Researcher: The target is SecB from Oecophyllibacter saccharovorans, a protein-export chaperone. Where does our nanobody sit on it?

Modeller: Across a stretch of strand and neighbouring helices, including one near the C-terminus. Every structure here, and every gain, loss or tie, is a computed estimate rather than a measurement.

Researcher: The target sequence is: MSSRSKDTKKNSSDIKAGSPEGKRSSLRLEHGTQYLCQARLDVAGQPGILQVLQGVPHLHLRVDVAIEPLAPEKGLYEVRLTLQGQGTIAGPEGQEPQTIYAASVVYGGLFGVEGSGSEEARKKLLSQEAPTALFHGARHTLLTLIRDAGFPVGAPQPIDFRTFWDQKKAAVARDQAALQEGR

The starting nanobody, numbered sequentially along its chain, is: QVQLAESGGGLVQAGGSLRLSCAASGRGFGYYTMGWFRQAPGKERDFVAGIDKDGLFTYYADSVKGRFTITRDNYKNTLYLQMDSLKPEDTAVYYCKGVRNDYDRGTLTNVWGQGTLVTVSS

Computed backbone of the complex, before any changes:
């Protein structure tokens, strides 16, 4: 009998659990075709930079997920995984690191959401399982671009998809701060 | 680049409801983090509500939590603000705003709408 706290969930709304048995989520993701949407590579200073490298450039990796409802009444979505890599080397004393390459890959896939569950459960499924399915192709393409540019690349840094939701929340928080700051 | 136009403002009695819309034209609405701001006469423009580009996360000013709901429809390129239980202190010009962080170019793009007036009478 704690209906007061359930009003907050009504903005998403509803609480509903009508019955004491509760409602189980049975959402599942059906995987469709995957495709490369974009691949870009920008390199500064070839061939000279390759002649003076003093090791493996530091790879800064950013990950983003975009979800596009195609026919949401039928459970059909496109999910796009973006991997952005920026390679840096140390700058002169007192200066910022020097960017020597930037590479990005956008991989897309079609996904069907089936079963019953909350809107929040659907969004989480699309933001965790779908990008996991896209990751291997996206990573392979990104690292291939960097290697083809002549730069050494060590073992790929692992991406822990169990924490991907937290990484997404951090990125959203940064964009939210930018939204509020530029009034 | 995107251009924004608000609609749905007007005069409403306290306790009433309004739904604001923000139509986006141009390219790439789905890449924008979106929000609503409001400016009462003689005051600074204040944040009201925000929503990420995928609609997964929403944020609200404390003064509107539980009364206002932000949503977006990326198919229709439209941002919405449902305003319920309106109070006279909600009277303001409401603006929609979008930001896009273009990591490839290292740029941050800000766009604003022209504003729509909401007046809540006692």
């Amino acid at each position: 009998m704690s209906s007061r706290s359930k009003d907050t969930k009504k903005n998403s709304s509803d609480i509903k659990a009508g019955s004491p048995e509760g409602k189980r989520s049975s959402l599942r993701l059906e995987h469709g075709t995957q495709y490369l949407c974009q691949a870009r590579l920008d390199v500064a200073g070839q061939p000279g930079i390759l002649q003076v490298l003093q090791g493996v450039p530091h790879l800064h990796l950013r990950v983003d997920v975009a979800i596009e409802p195609l026919a949401p009444e039928k459970g059909l979505y496109e999910v796009r995984l973006t991997l952005q890599g920026q390679g840096t080397i140390a700058g002169p004393e007192g200066q910022e690191p020097q960017t020597i390459y930037a590479a990005s890959v956008v991989y897309g896939g079609l996904f069907g959401v089936e079963g019953s569950g909350s809107e929040e459960a659907r969004k989480k499924l699309l933001s965790q399982e779908a990008p996991t399915a896209l990751f291997h192709g996206a990573r392979h393409t990104l690292l291939t671009l960097i290697r083809d540019a002549g730069f050494p690349v060590g073992a790929p840094q692992p991406i822990d998809f169990r924490t991907f939701w937290d990484q997404k929340k951090a990125a959203v928080a940064r964009d939210q701060a930018a939204l509020q700051e530029g009034r | 680049q995107v251009q924004l136009a608000e609609s749905g403002g007007g005069l409403v009695q306290a306790g009433g409801s309004l739904r604001l819309s923000c139509a986006a034209s141009g390219r790439g609405f789905g890449y924008y983090t979106m929000g609503w701001f409001r400016q009462a006469p003689g005051k600074e423009r204040d944040f009201v509500a925000g929503i990420d580009k995928d609609g997964l996360f929403t944020y609200y000013a404390d003064s509107v939590k539980g009364r206002f709901t932000i949503t977006r429809d990326n198919y229709k390129n439209t941002l919405y603000l449902q305003m319920d239980s309106l109070k006279p202190e909600d009277t303001a010009v409401y603006y929609c705003k979008g930001v896009r962080n273009d990591y490839d170019r290292g740029t941050l793009t800000n766009v604003w709408g022209q504003g729509t007036l909401v007046t809540v009478s006692s």

What do D52F and L56M in its CDR2 do?

Modeller: Predicted binding is about unchanged. F52 extends the old contact with target V172 to K168, A171 and D175, while M56 keeps target K123, adding a backbone hydrogen bond there and packing against I67. The extra contacts bring no net benefit, so the starting design remains the parent, the best so far.

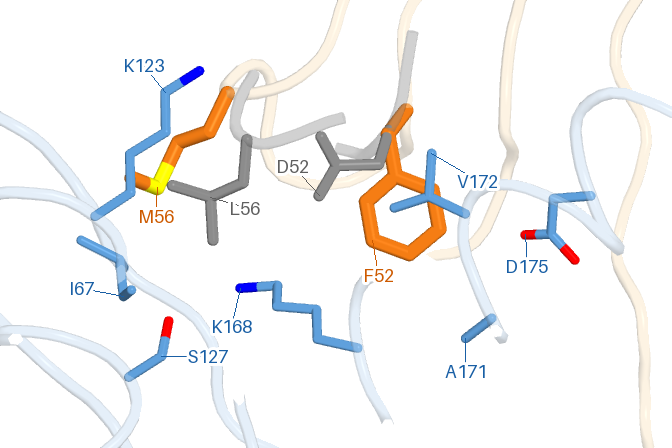
D52F and L56M near target I67, K123, K168 and V172, with old side chains gray, new ones orange and target residues blue. Here and below, any dashes link polar atoms that lie close in one sampled model; only those that persist from model to model count as bonds in the text.

Researcher: What about D52Y, with Y103E and L108M in CDR3?

Modeller: This candidate ties with the parent by the score. The pose shifts, and Y52 covers the same patch as F52. E103 trades a glancing contact with target D175 for a salt bridge to R174, and M108 rests on target A178 as leucine does. None is kept.

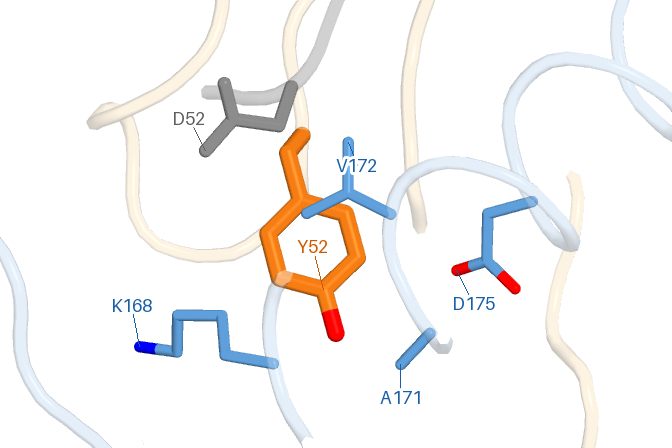
D52Y beside target K168, A171, V172 and D175.

Researcher: And G55Q, F57D and D104K?

Modeller: Together they are predicted to bind about as well as the parent. Where glycine has no steady contact, Q55 hydrogen-bonds to target E68 and the I67 backbone and touches P69. D57 gives up the aromatic packing on target W165, K169 and V172, and K104 only grazes R62. Gains and losses may cancel, and the parent stays.

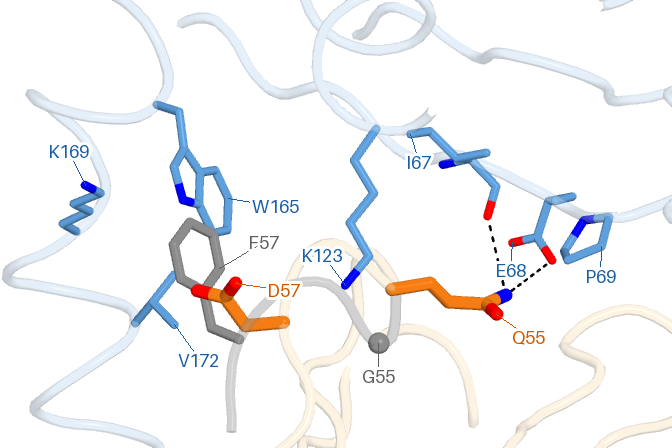
F57D and G55Q with target I67, E68, P69, W165, K169 and V172.

Researcher: Suppose we make D52G and L108G.

Modeller: Predicted binding is weaker, with no reliable pose. The side chains that meet target V172 and A178 both disappear, and glycine may loosen the loops, but either substitution could be responsible.

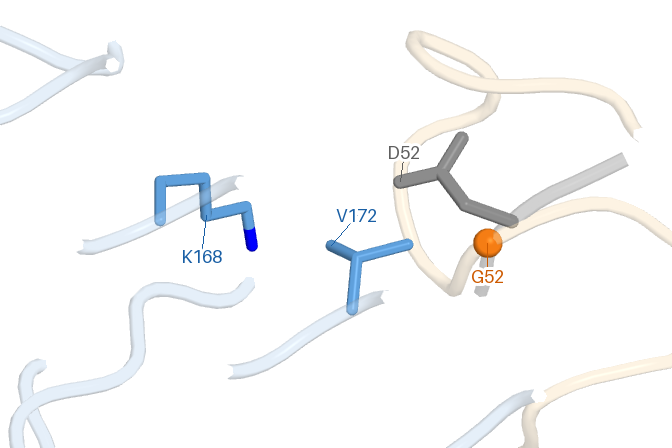
D52G near target K168 and V172.

Researcher: How does Y103N fare alone?

Modeller: It is level by the score and is not adopted. Tyrosine skims target D175 and asparagine skims R174, so this position seems to contribute little in this parent.

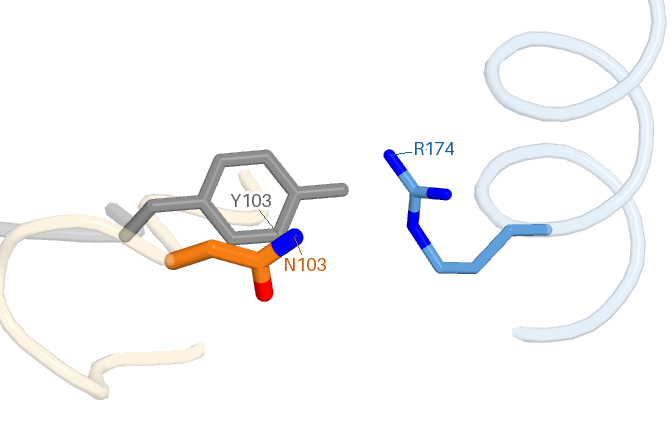
Y103N near target R174, with the old binder laid onto the new pose.

Researcher: What happens with Y31L in CDR1, G55Q and N101Y?

Modeller: That candidate is predicted to bind better and becomes the parent. Q55 hydrogen-bonds to target E68 and lies against P69, and the nanobody's framework N74 gains hydrogen bonds to E68 too. Position 31 has no steady contact either way, and 101 still just brushes target D175. Polar amides suit that glutamate, a plausible explanation, though no substitution is isolated.

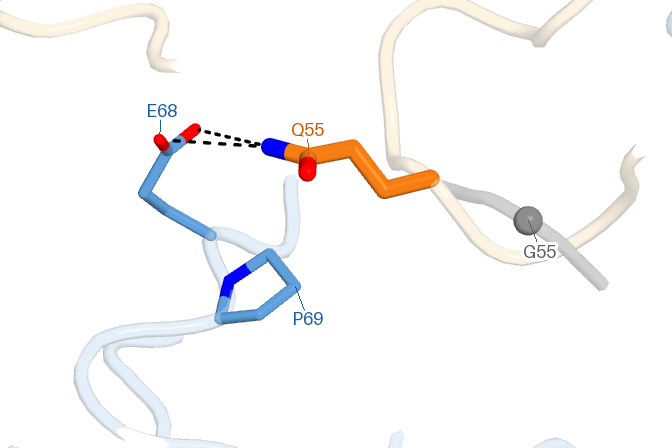
G55Q beside target E68 and P69.

Researcher: What does G35Y do at the end of CDR1?

Modeller: It is far inferior by the score, and no dependable pose emerges. G35 sits just within reach of target L179, which the nanobody's T33, F37, K97 and V99 already surround. There is probably no room for a ring.

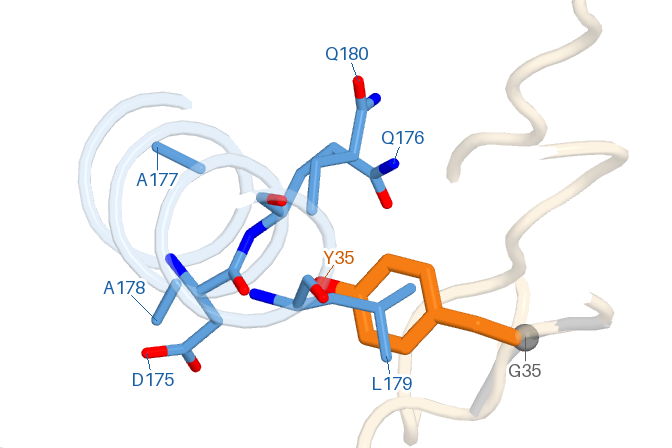
G35Y laid onto the earlier design's pose, near target D175, A178 and L179.

Researcher: And D52L?

Modeller: Predicted binding is much weaker, and the pose becomes uncertain. D52 touches target V172, which might seem to invite leucine. Since aromatic replacements are tolerated in the earlier combinations, neither size nor lost charge alone accounts for this, and the contacts leave it unexplained.

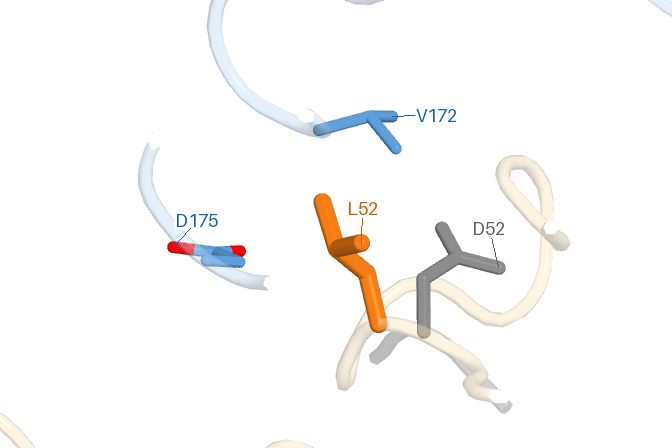
D52L near target V172 and D175.

Researcher: How about D54L, in the same loop?

Modeller: It is predicted to bind far worse, without a trustworthy pose. D54 touches target A66, hydrogen-bonds to the I67 backbone and forms a salt bridge with K168, linking strand and helix. Leucine's side chain offers neither charge nor hydrogen bonds, which likely removes an anchor.

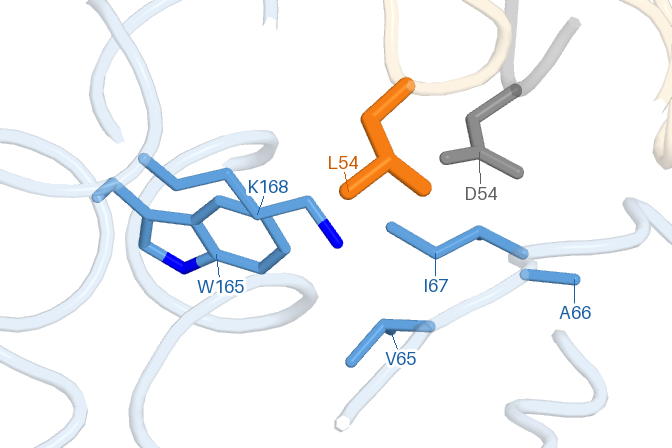
D54L among target A66, I67 and K168.

Researcher: What of Q55S, Y59S and Y101N?

Modeller: The candidate is inferior by the score and cannot be placed with confidence. Serine may be too short to replace Q55 at target E68 and P69, or Y59 against V172 and Q176. Y101 has only a marginal contact to lose, but the three effects cannot be separated.

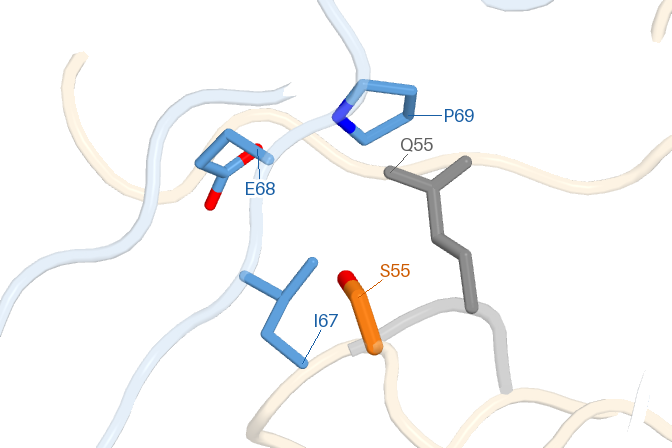
Q55S near target I67, E68 and P69.

Researcher: And Q55L with L56Q?

Modeller: Predicted binding is stronger, and this pair goes into the new parent. The two positions roughly exchange jobs. L55 leaves target E68 and P69 to pack on I67 and W165, taking over the backbone hydrogen bond to K123 from L56. Q56 moves from target I67, K123 and K168 to P69. The loop appears to resettle with leucine in a hydrophobic patch, and D54 gains a backbone-to-backbone bond with target I67.

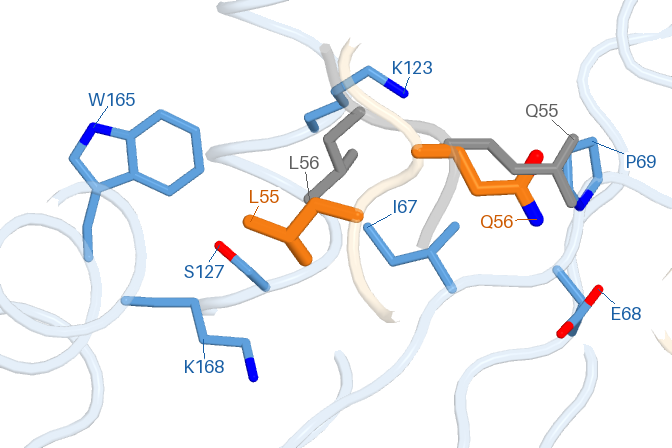
L56Q and Q55L with target I67, E68, P69, K123 and W165.

Researcher: What do K53R and Q56L give?

Modeller: A candidate predicted to bind much worse. R53 adds a salt bridge to target D64 while staying near the like-charged K168, as lysine does. L56 leaves target P69 and reclaims I67 and the K123 bond, both of which L55 loses, and D54's backbone pairing goes too. The leucines may compete for one spot, though arginine could share the blame.

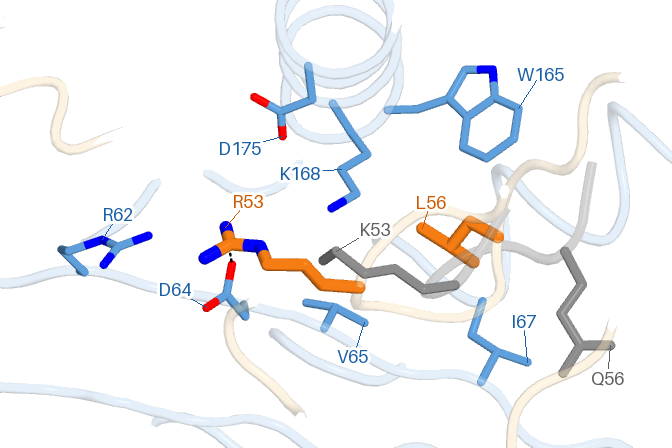
Q56L and K53R near target D64, I67 and K168.

Researcher: What about Q56K?

Modeller: It is superior by the score and is carried forward. K56 keeps glutamine's contact with target P69 and adds a salt bridge to E68 and a hydrogen bond to the I67 backbone. Its long, positively charged side chain seems well matched to this acidic stretch of strand. L55 also gains contact with target V172.

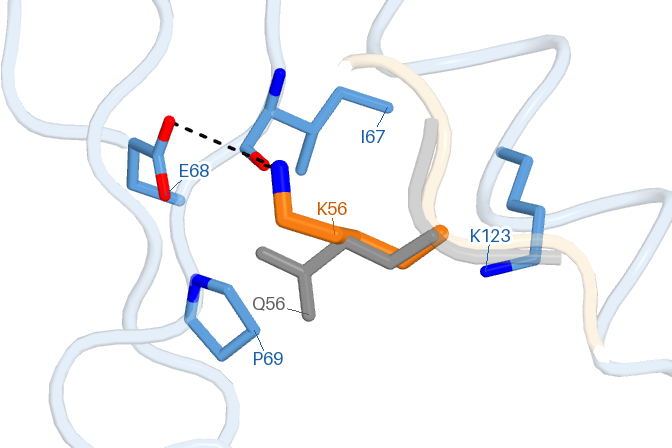
Q56K beside target I67, E68 and P69.

Researcher: And L55Q in that parent?

Modeller: Predicted binding is far weaker, with no settled pose. L55 nestles among target I67, W165, K168 and V172, a largely nonpolar setting that probably suits an amide poorly. Glutamine is acceptable here in an earlier parent, but there it faces target E68, which K56 now engages.

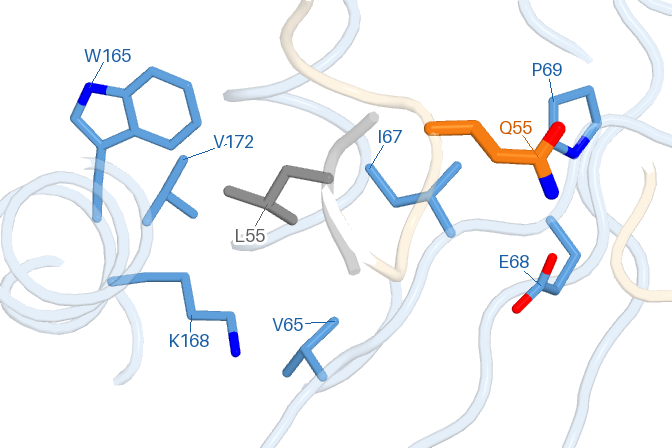
L55Q laid onto the earlier design's pose, near target I67, W165, K168 and V172.

Researcher: How do L55S and Y103D fare?

Modeller: They are greatly inferior by the score. The pose shifts, S55 holds none of leucine's contacts, and D54 loses its backbone pairing with target I67. D103 swaps tyrosine's hydrogen bond to target D175 for a salt bridge with R174. Losing leucine is the likelier cause, given L55Q, but it is not isolated here.

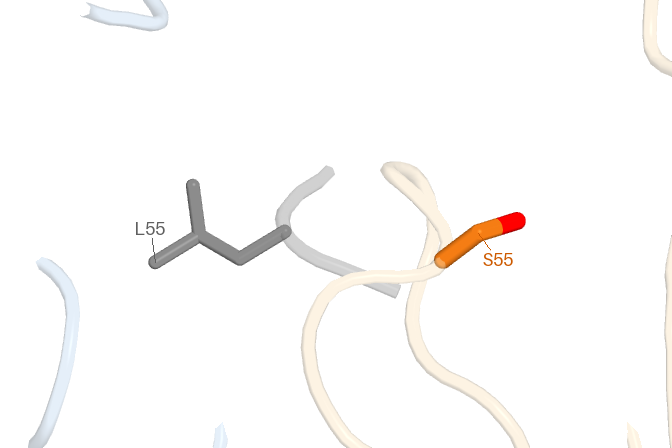
L55S, with the old binder laid onto the new pose and no target residue close enough to draw.

Researcher: Which design is best overall?

Modeller: The Q56K candidate, which differs from the start by Y31L, G55L, L56K and N101Y. It is predicted to bind far better, with a confidently modelled interface. Its sequence is: QVQLAESGGGLVQAGGSLRLSCAASGRGFGLYTMGWFRQAPGKERDFVAGIDKDLKFTYYADSVKGRFTITRDNYKNTLYLQMDSLKPEDTAVYYCKGVRYDYDRGTLTNVWGQGTLVTVSS

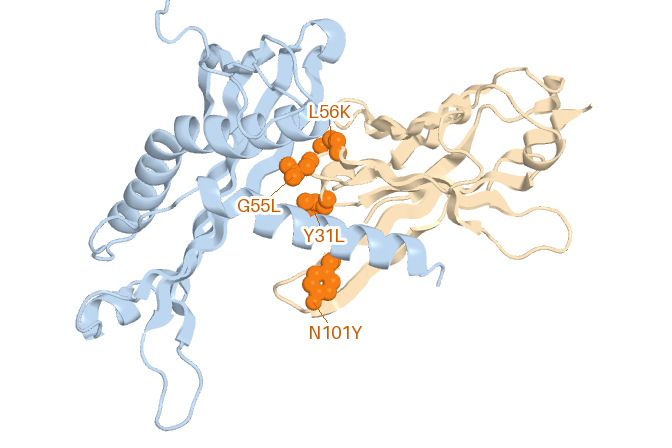
The final complex, target pale blue and nanobody pale orange, with side chains that differ from the start as orange spheres.

Researcher: So what does this target want from a binder?

Modeller: The predictions favor a CDR2 that bridges strand and helix: an acidic D54 for target K168, a hydrophobic L55 against I67, W165 and V172, and a positive K56 for E68. The nanobody's F57 and Y59 add aromatic packing on the helices, N74 and Y75 flank target E68, and T33, F37, K97 and V99 enclose target L179, though their individual worth is not established.

They favor keeping G35 small and retaining D52, while avoiding leucine at 52 or 54, a polar 55 alongside K56, and possibly adjacent leucines at 55 and 56. An extra salt bridge brings no predicted gain in the candidates where that CDR2 arrangement is lost.